User: The target is a PemK/MazF family toxin of a type II toxin-antitoxin system, from a Verrucomicrobiota bacterium.

Target sequence: MTVRQWDIWKTRPAGIQKEHWFVILSGAERLQSSSHVQINGLACFTLRGMPRSTDVRLDAADGFPAPTVCQCDLVYFLEKSQLHSHLGMVSYKRQQAIKRALIQLFRLVPG

Starting minibinder: SYSEEELLEIFLEFINYLMDNKIPKNSPEVEEVVKEKGIPESVYEAFKSGKMKIYDKKNGKKSLDEEDQ

The two are predicted to dock like this:
């Protein structure tokens, strides 16, 4: 099973009741490493109400059948071995939107 | 200066290093890691501010369970 940056996979992190979709943020070095079992991801949720300024909308181009948001301000540690149900890959347009949201977070912090 | 992709990689590798070495996020050792690895000030300030939050197994259930309201 090959996991790639910007993939969308389903998993249930330790201590979480339900499985959720996650955008994979980790690069190839960590993803291919046998010595690092944890990787980084961003959780996706069904769009409800007004998205926050750092949320990124995902849709059918990314593999989602319904309106979805990727929450960019909370980074999860995920286990590679627990990933299943590959949904798709975040489209290039949405990859750029996620990167922009992350850099906005950095620049909004004083000093 | 760093590109957006470089800042993302630096941030992710920073939090991964802390986790891999079991360094608590509010430990004085964190500042030593920042100095040793040359972590950009903007990345370290983002980490300290909590605006870009890190899932903690003790608190992560609350964040994800908000979807189920």
């Amino acid at each position: 099973m090959t996991v790639r940056q910007w993939d969308i996979w389903k998993t249930r992190p330790a201590g979480i009741q339900k499985e959720h979709w996650f955008v994979i943020l980790s690069g190839a070095e960590r993803l291919q490493s046998s010595s690092h079992v944890q990787i980084n991801g961003l959780a996706c949720f069904t769009l409800r109400g007004m998205p926050r300024s750092t949320d990124v909308r995902l849709d059918a181009a990314d593999g989602f059948p319904a309106p979805t948001v990727c929450q960019c301000d909370l980074v999860y540690f995920l286990e590679k071995s627990q990933l299943h149900s590959h949904l798709g890959m975040v489209s290039y347009k949405r990859q750029q939107a996620i990167k922009r949201a992350l850099i906005q977070l950095f620049r909004l912090v004083p000093g | 200066s760093y590109s957006e992709e470089e800042l993302l990689e630096i941030f992710l590798e920073f939090i991964n290093y802390l986790m891999d070495n079991k360094i608590p996020k509010n430990s004085p050792e964190v500042e030593e890691v920042v100095k040793e690895k040359g972590i950009p000030e903007s990345v370290y300030e983002a980490f300290k501010s909590g605006k870009m939050k890190i899932y903690d197994k003790k608190n992560g259930k609350k964040s994800l369970d908000e979807e189920d309201q």

How does the binder sit?

Advisor: Its first helix runs along the target's Leu102, Phe106, Val75 and Phe77, with salt bridges to target Lys99 and Arg30. Binder residues 53 to 55 form a strand that pairs with the target's backbone around Val75. All structures and outcomes here are a model's predictions, plausible but untested by experiment.

User: What about asparagine in place of the binder's Leu12 and phenylalanine in place of its Lys53?

Advisor: Leu12 grazes target Leu25, Asn40 and Val75, while Lys53 touches target Leu74 and forms backbone hydrogen bonds with Asp73 and Val75. Predicted binding is weaker. Phe53 keeps only the Val75 pairing, so a loosened strand may contribute. The starting design remains the current lead.

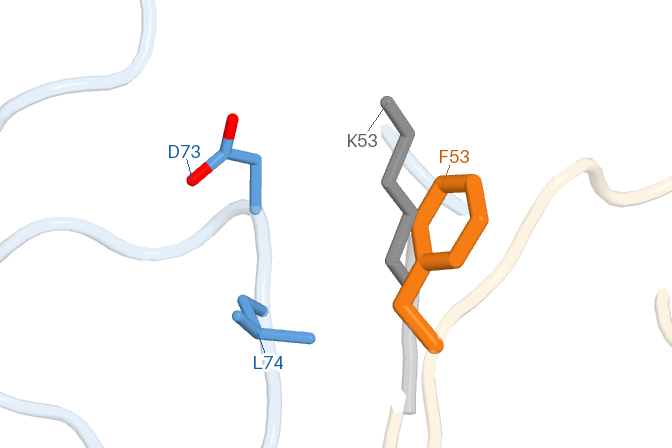
Phenylalanine in place of Lys53, near Asp73 and Leu74, with the old side chain gray, the new orange and target residues blue. Only one of the repeated predictions is pictured each time, with dashes for its possible hydrogen bonds; the text goes by what most predictions agree on, which may be fewer bonds.

User: Serine in place of Glu4, with phenylalanine in place of Lys25?

Advisor: Glu4 rests on target Ile103, and Lys25 has no lasting contact. The calculation favors this variant, which becomes the current lead. Ser4 adds a hydrogen bond to the target's Leu108 backbone, and Phe25 reaches target Phe77. Either the closer helix fit or the aromatic contact could be responsible.

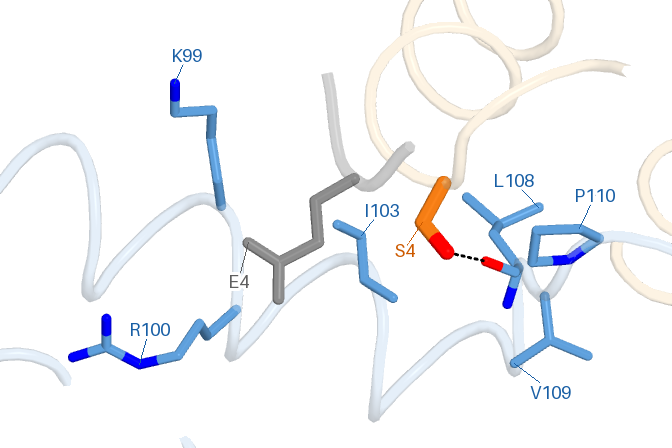
Serine in place of Glu4, near target Ile103 and Leu108.

User: Tryptophan in place of Glu5?

Advisor: Glu5 forms a salt bridge with target Lys99. The mutation is predicted to be tolerated, leaving the current lead unchanged. Trp5 lies against target Trp6, Lys99 and Leu102, and this packing probably offsets the lost charge pair.

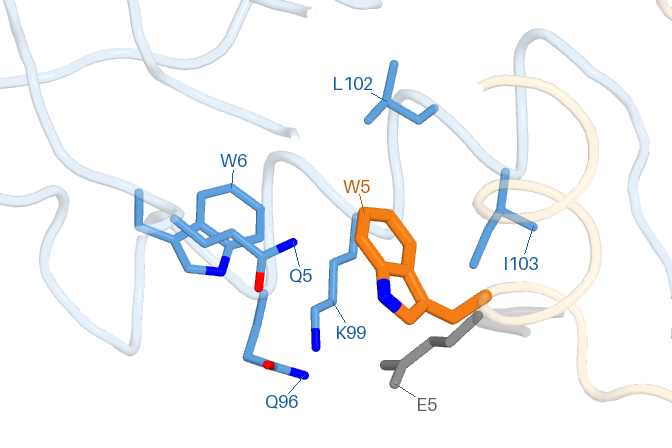
Tryptophan in place of Glu5, near target Trp6, Lys99 and Leu102.

User: Lysine in place of Glu5, plus glutamate in place of Ile15?

Advisor: Glu5 pairs with target Lys99, and Ile15 leans on target Phe77. These mutations are predicted to be severely damaging. Lys5 hydrogen-bonds to target Gln96 but puts positive charge beside Lys99, while Glu15 hardly reaches Phe77. Repulsion and lost hydrophobic packing are both plausible causes.

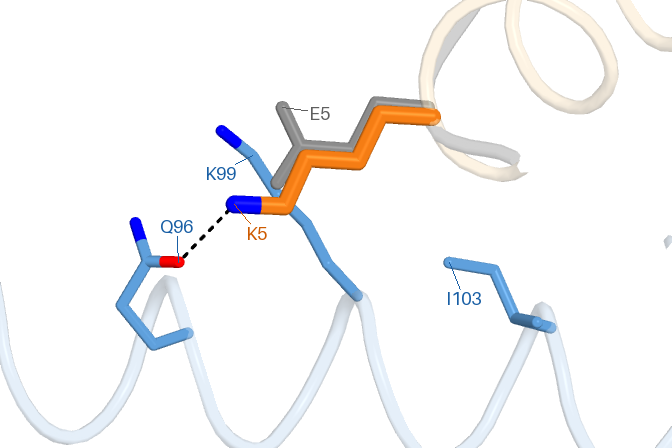
Lysine in place of Glu5, near target Gln96 and Lys99.

User: Glycine in place of Ala46 and phenylalanine in place of Met52?

Advisor: Ala46, in the third helix, touches target Phe106; Met52, in a loop, touches target Val75 and Phe106. The pair is expected to enhance affinity and joins the current lead. The binder repositions, with Phe52 against Phe106, Gly46 scarcely in contact, and binder Phe11 and Leu12 gaining target Leu108 and Phe106, respectively. Removing the alanine may make room for the ring.

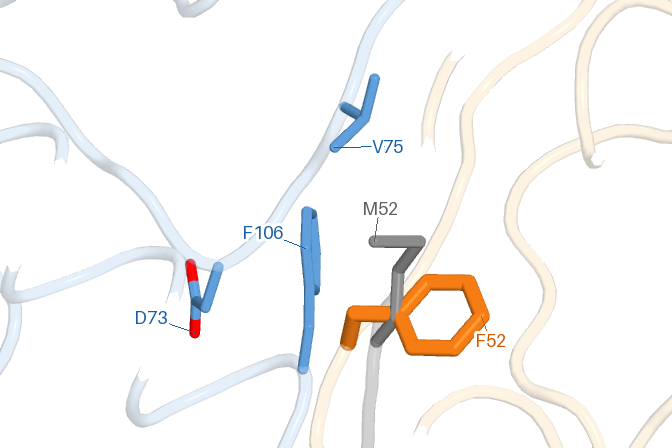
Phenylalanine in place of Met52, near target Val75 and Phe106.

User: Tyrosine in place of Gly46, with methionine in place of Lys53?

Advisor: Gly46 brushes target Phe106 and Arg107, and Lys53 pairs with the target's strand. Predicted binding is much weaker. Tyr46 meets Phe106, but the binder moves and Met53 loses both backbone hydrogen bonds. The bulky tyrosine may displace the binder, though methionine could share the blame.

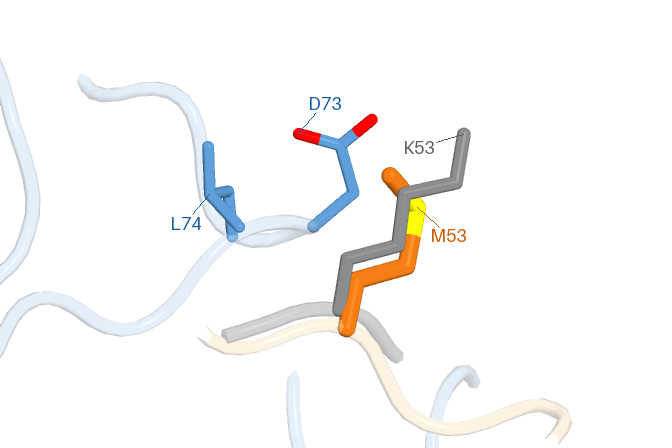
Methionine in place of Lys53, near target Asp73 and Leu74.

User: Glutamine in place of Glu13?

Advisor: Glu13, on the first helix, has a salt bridge to target Arg30. The mutation is predicted to be advantageous and is carried forward. Gln13 makes no steady contact, while binder Asn16 gains target Phe77. Since binder Asp20 also pairs with Arg30, a second acid may be unnecessary, but the contacts do not fully explain the gain.

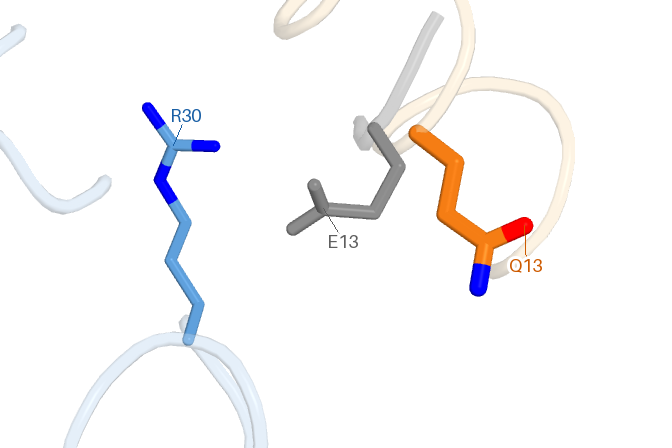
Glutamine in place of Glu13, near target Arg30.

User: Methionine in place of both Ser4 and Phe52?

Advisor: Ser4 touches target Ile103, and Phe52 touches target Phe106. The calculation disfavors this variant. Met4 reaches target Lys99, Arg100 and Ile103, and Met52 spreads across target Val75, Leu102, Leu105 and Phe106. However, the binder shifts and its Leu8 loses Lys99, Phe106 and Leu108, so the added contacts seem to cost helix packing.

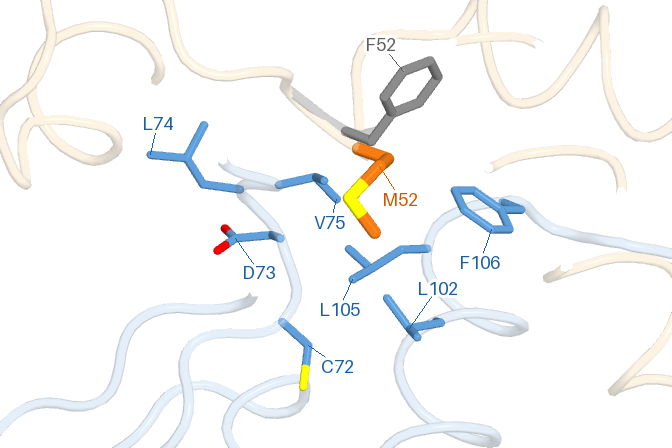
Methionine in place of Phe52, near target Val75, Leu102, Leu105 and Phe106.

User: Alanine in place of both Phe11 and Asp20?

Advisor: Phe11 covers target Phe106 and Leu108; Asp20 has a salt bridge to target Arg30 and a hydrogen bond to His36. This variant is predicted to diminish binding sharply. Ala11 retains only Phe106, and Ala20 has no steady partner. Both a hydrophobic and a polar anchor are probably compromised, in unknown proportion.

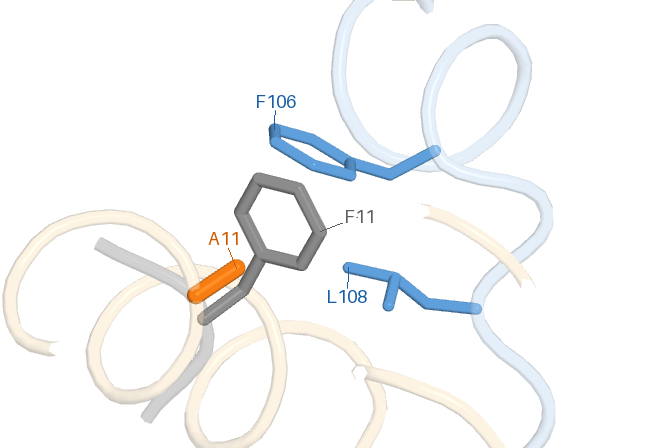
Alanine in place of Phe11, near target Phe106 and Leu108.

User: Isoleucine in place of Leu7 and glutamate in place of Asp20?

Advisor: Leu7 sits on target Leu108, and Asp20 engages target Arg30 and His36. The pair is expected to reduce affinity greatly. Glu20 keeps both partners and Ile7 adds target Ile103, yet the binder shifts, taking its Leu8 and Phe11 off Leu108. Either the earlier branching of isoleucine or the longer acid may unseat the helix.

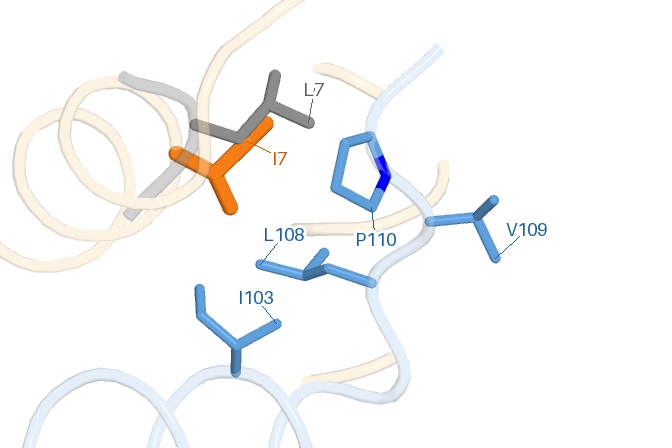
Isoleucine in place of Leu7, near target Ile103 and Leu108.

User: Tyrosine in place of Asn16, plus methionine in place of Ile54?

Advisor: Asn16 hydrogen-bonds to target Asn40 and touches Arg30 and Phe77; Ile54 also touches target Phe77. The calculation strongly disfavors the combination. Tyr16 trades Asn40 for target Ser26, and it and binder Ile15 lose Phe77. Met54 keeps Phe77 and adds target Val75, so the large tyrosine is the likelier problem.

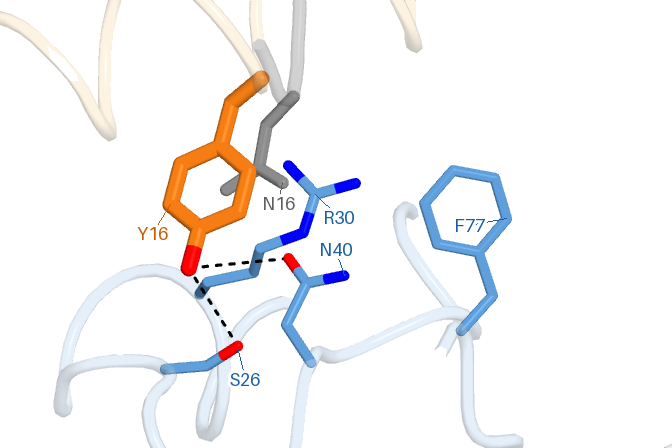
Tyrosine in place of Asn16, near target Ser26, Arg30, Asn40 and Phe77.

User: Alanine in place of Lys53 and arginine in place of Ile54?

Advisor: Lys53 makes backbone bonds to target Asp73 and Val75, and Ile54 lies on target Phe77. Predicted binding is about the same, so the current lead stands. In a shifted arrangement, Ala53 pairs with Val75 and Phe77, and Arg54 still meets Phe77. Backbone pairing apparently matters more than these particular side chains.

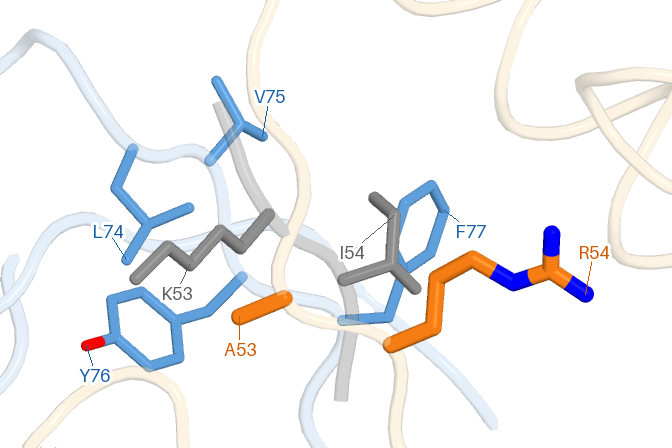
Alanine in place of Lys53 and arginine in place of Ile54, near target Leu74 to Phe77, with the old binder overlaid on the new pose.

User: Glycine in place of Tyr2, with arginine in place of Ser49?

Advisor: Tyr2 skims target Pro110 and Gly111, and Ser49's backbone hydrogen-bonds to target Arg107. Both mutations together are predicted to be tolerated, without displacing the current lead. Arg49 keeps that bond and Gly2 stays peripheral, so neither original side chain seems to contribute much.

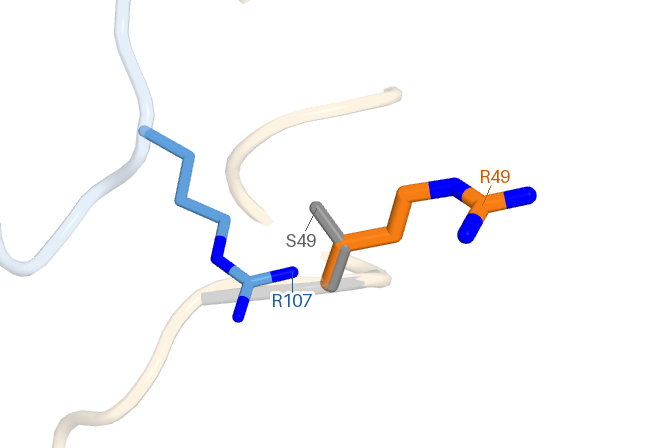
Arginine in place of Ser49, near target Arg107.

User: Lysine in place of Glu5, now with valine in place of Ile15?

Advisor: Glu5 lies against target Lys99, and Ile15 against target Phe77. A large reduction in affinity is expected. Lys5 again bonds to target Gln96 and brings like charge near Lys99. Because Val15 keeps Phe77, suspicion falls mainly on the lysine, although no variant tests it alone.

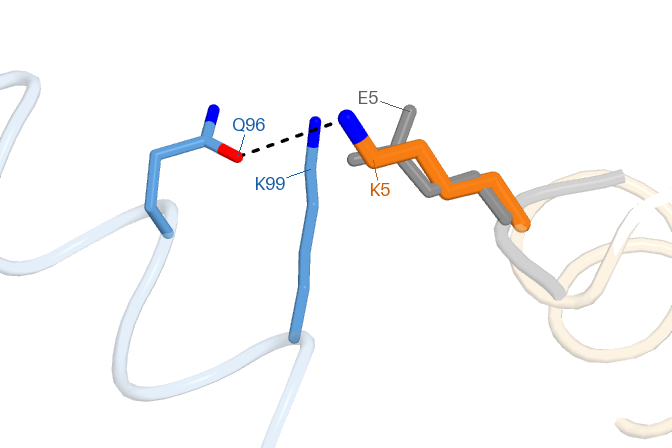
Lysine in place of Glu5, near target Gln96 and Lys99.

User: Aspartate in place of Ser49 and tyrosine in place of Ile54?

Advisor: Ser49 bonds through its backbone to target Arg107, and Ile54 contacts target Phe77. The calculation has no real preference, so the current lead stays. Asp49 loses the bond and forms no salt bridge, while Tyr54 keeps Phe77. Position 54 appears to accept varied side chains that reach this ring.

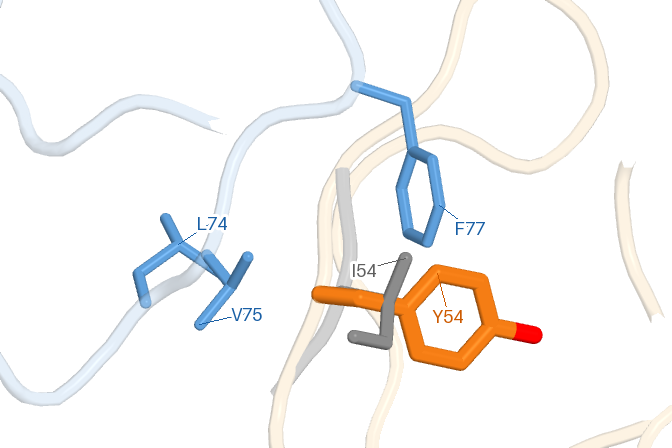
Tyrosine in place of Ile54, near target Val75 and Phe77.

User: Phenylalanine in place of Ser4?

Advisor: Ser4 sits against target Ile103. This mutation is predicted to be highly damaging. Phe4 contacts target Lys99, Leu102, Ile103 and Leu108, but the binder moves, its Glu5 loses Lys99, and its Leu8 loses Lys99 and Leu102. The ring probably takes space the helix needs, consistent with the methionine variant here.

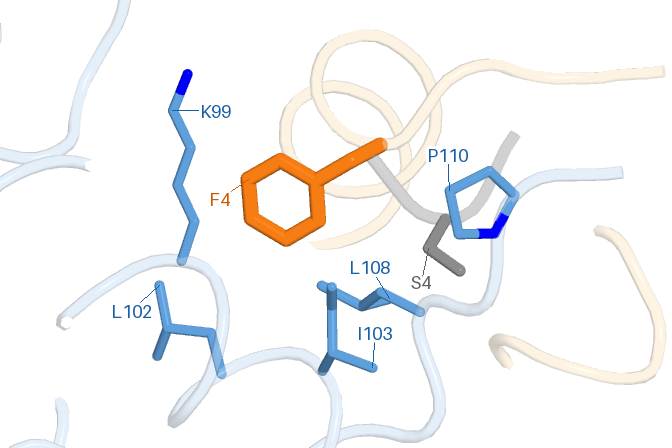
Phenylalanine in place of Ser4, near target Lys99, Leu102, Ile103 and Leu108.

User: Isoleucine in place of Phe52?

Advisor: Phe52 rests on target Phe106. The mutation is predicted to diminish binding. Ile52 touches target Leu105 and Phe106, but the binder shifts and its Leu7 and Leu8 leave target Leu108. An aromatic ring here seems to seat the helix better than either aliphatic residue tried.

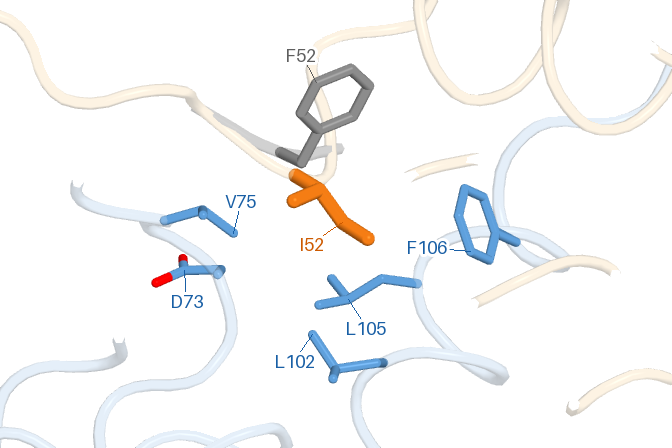
Isoleucine in place of Phe52, near target Leu105 and Phe106.

User: Isoleucine in place of Leu8 and tryptophan in place of Phe11?

Advisor: Leu8 contacts target Lys99, Leu102, Phe106 and Leu108, and Phe11 shares the last two. The variant is predicted to be tolerated but is not adopted. Ile8 exchanges Phe106 and Leu108 for target Ile103, while Trp11 keeps both and adds target Val75. Hydrophobic coverage is apparently redistributed with little net change.

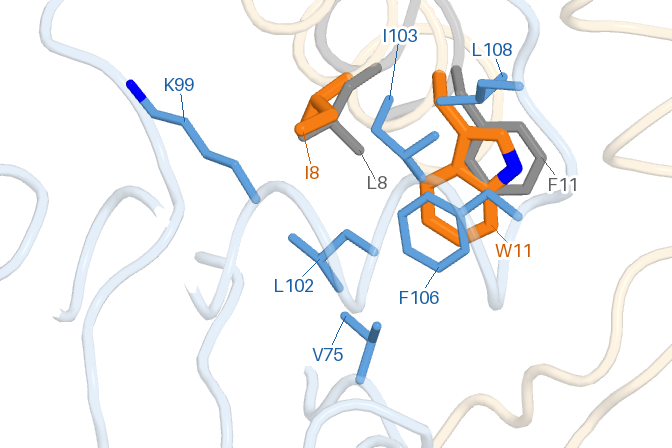
Isoleucine in place of Leu8 and tryptophan in place of Phe11, near target Leu102, Phe106 and Leu108.

User: Alanine in place of Ser42 and threonine in place of Ser49?

Advisor: Ser42 lightly touches target Arg107 to Val109, and Ser49 has its backbone bond to Arg107. Predicted binding is stronger, making this the current lead. Both new residues only graze the target, the bond disappears, and binder Leu7 gains target Pro110. Alanine may steady the third helix, but the contacts offer no clear explanation.

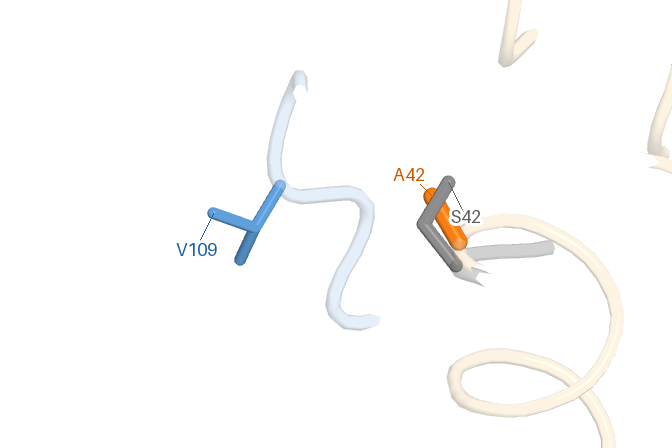
Alanine in place of Ser42, near target Val109.

User: Which design is best overall?

Advisor: That one, with much stronger predicted binding than the start and a confidently modelled interface. It carries the mutations to Ser4, Gln13, Phe25, Ala42, Gly46, Thr49 and Phe52.

Final sequence: SYSSEELLEIFLQFINYLMDNKIPFNSPEVEEVVKEKGIPEAVYEGFKTGKFKIYDKKNGKKSLDEEDQ

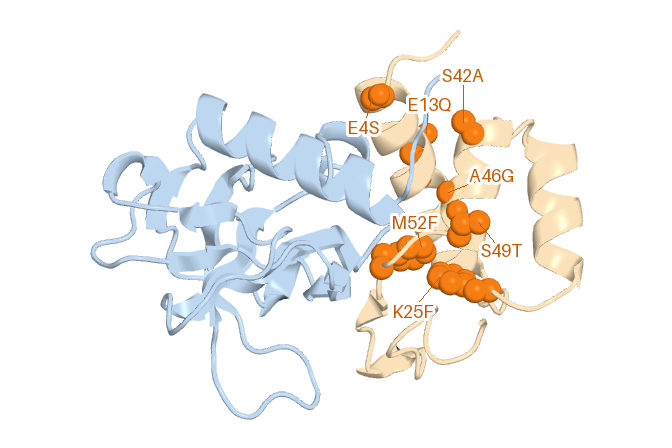
The final complex, with the target pale blue, the binder pale orange and side chains that differ from the start as orange spheres.

User: What does this target want from a binder?

Advisor: The predictions favor hydrophobic cover for target Leu102, Phe106 and Leu108, supplied by the binder's Leu7, Leu8, a large aromatic at 11 and Phe52, with small residues at 4 and 46. Target Phe77 is covered by binder Ile15, Met19 and the more permissive position 54. Binder residues 53 to 55 should keep their backbone pairing with the target's strand.

Among polar contacts, the calculation favors binder Asn16 at target Asn40, Asp20 at target Arg30 and His36, and neutral glutamine at 13. Glutamate or tryptophan at 5 suits target Lys99.

It disfavors bulk at 4 and isoleucine at 52. On evidence from paired mutations only, it also argues against lysine at 5, tyrosine at 16 or 46, phenylalanine or methionine at 53, and trimming or reshaping the side chains at 7 and 20. Extra local contacts tend not to pay when they unseat the first helix.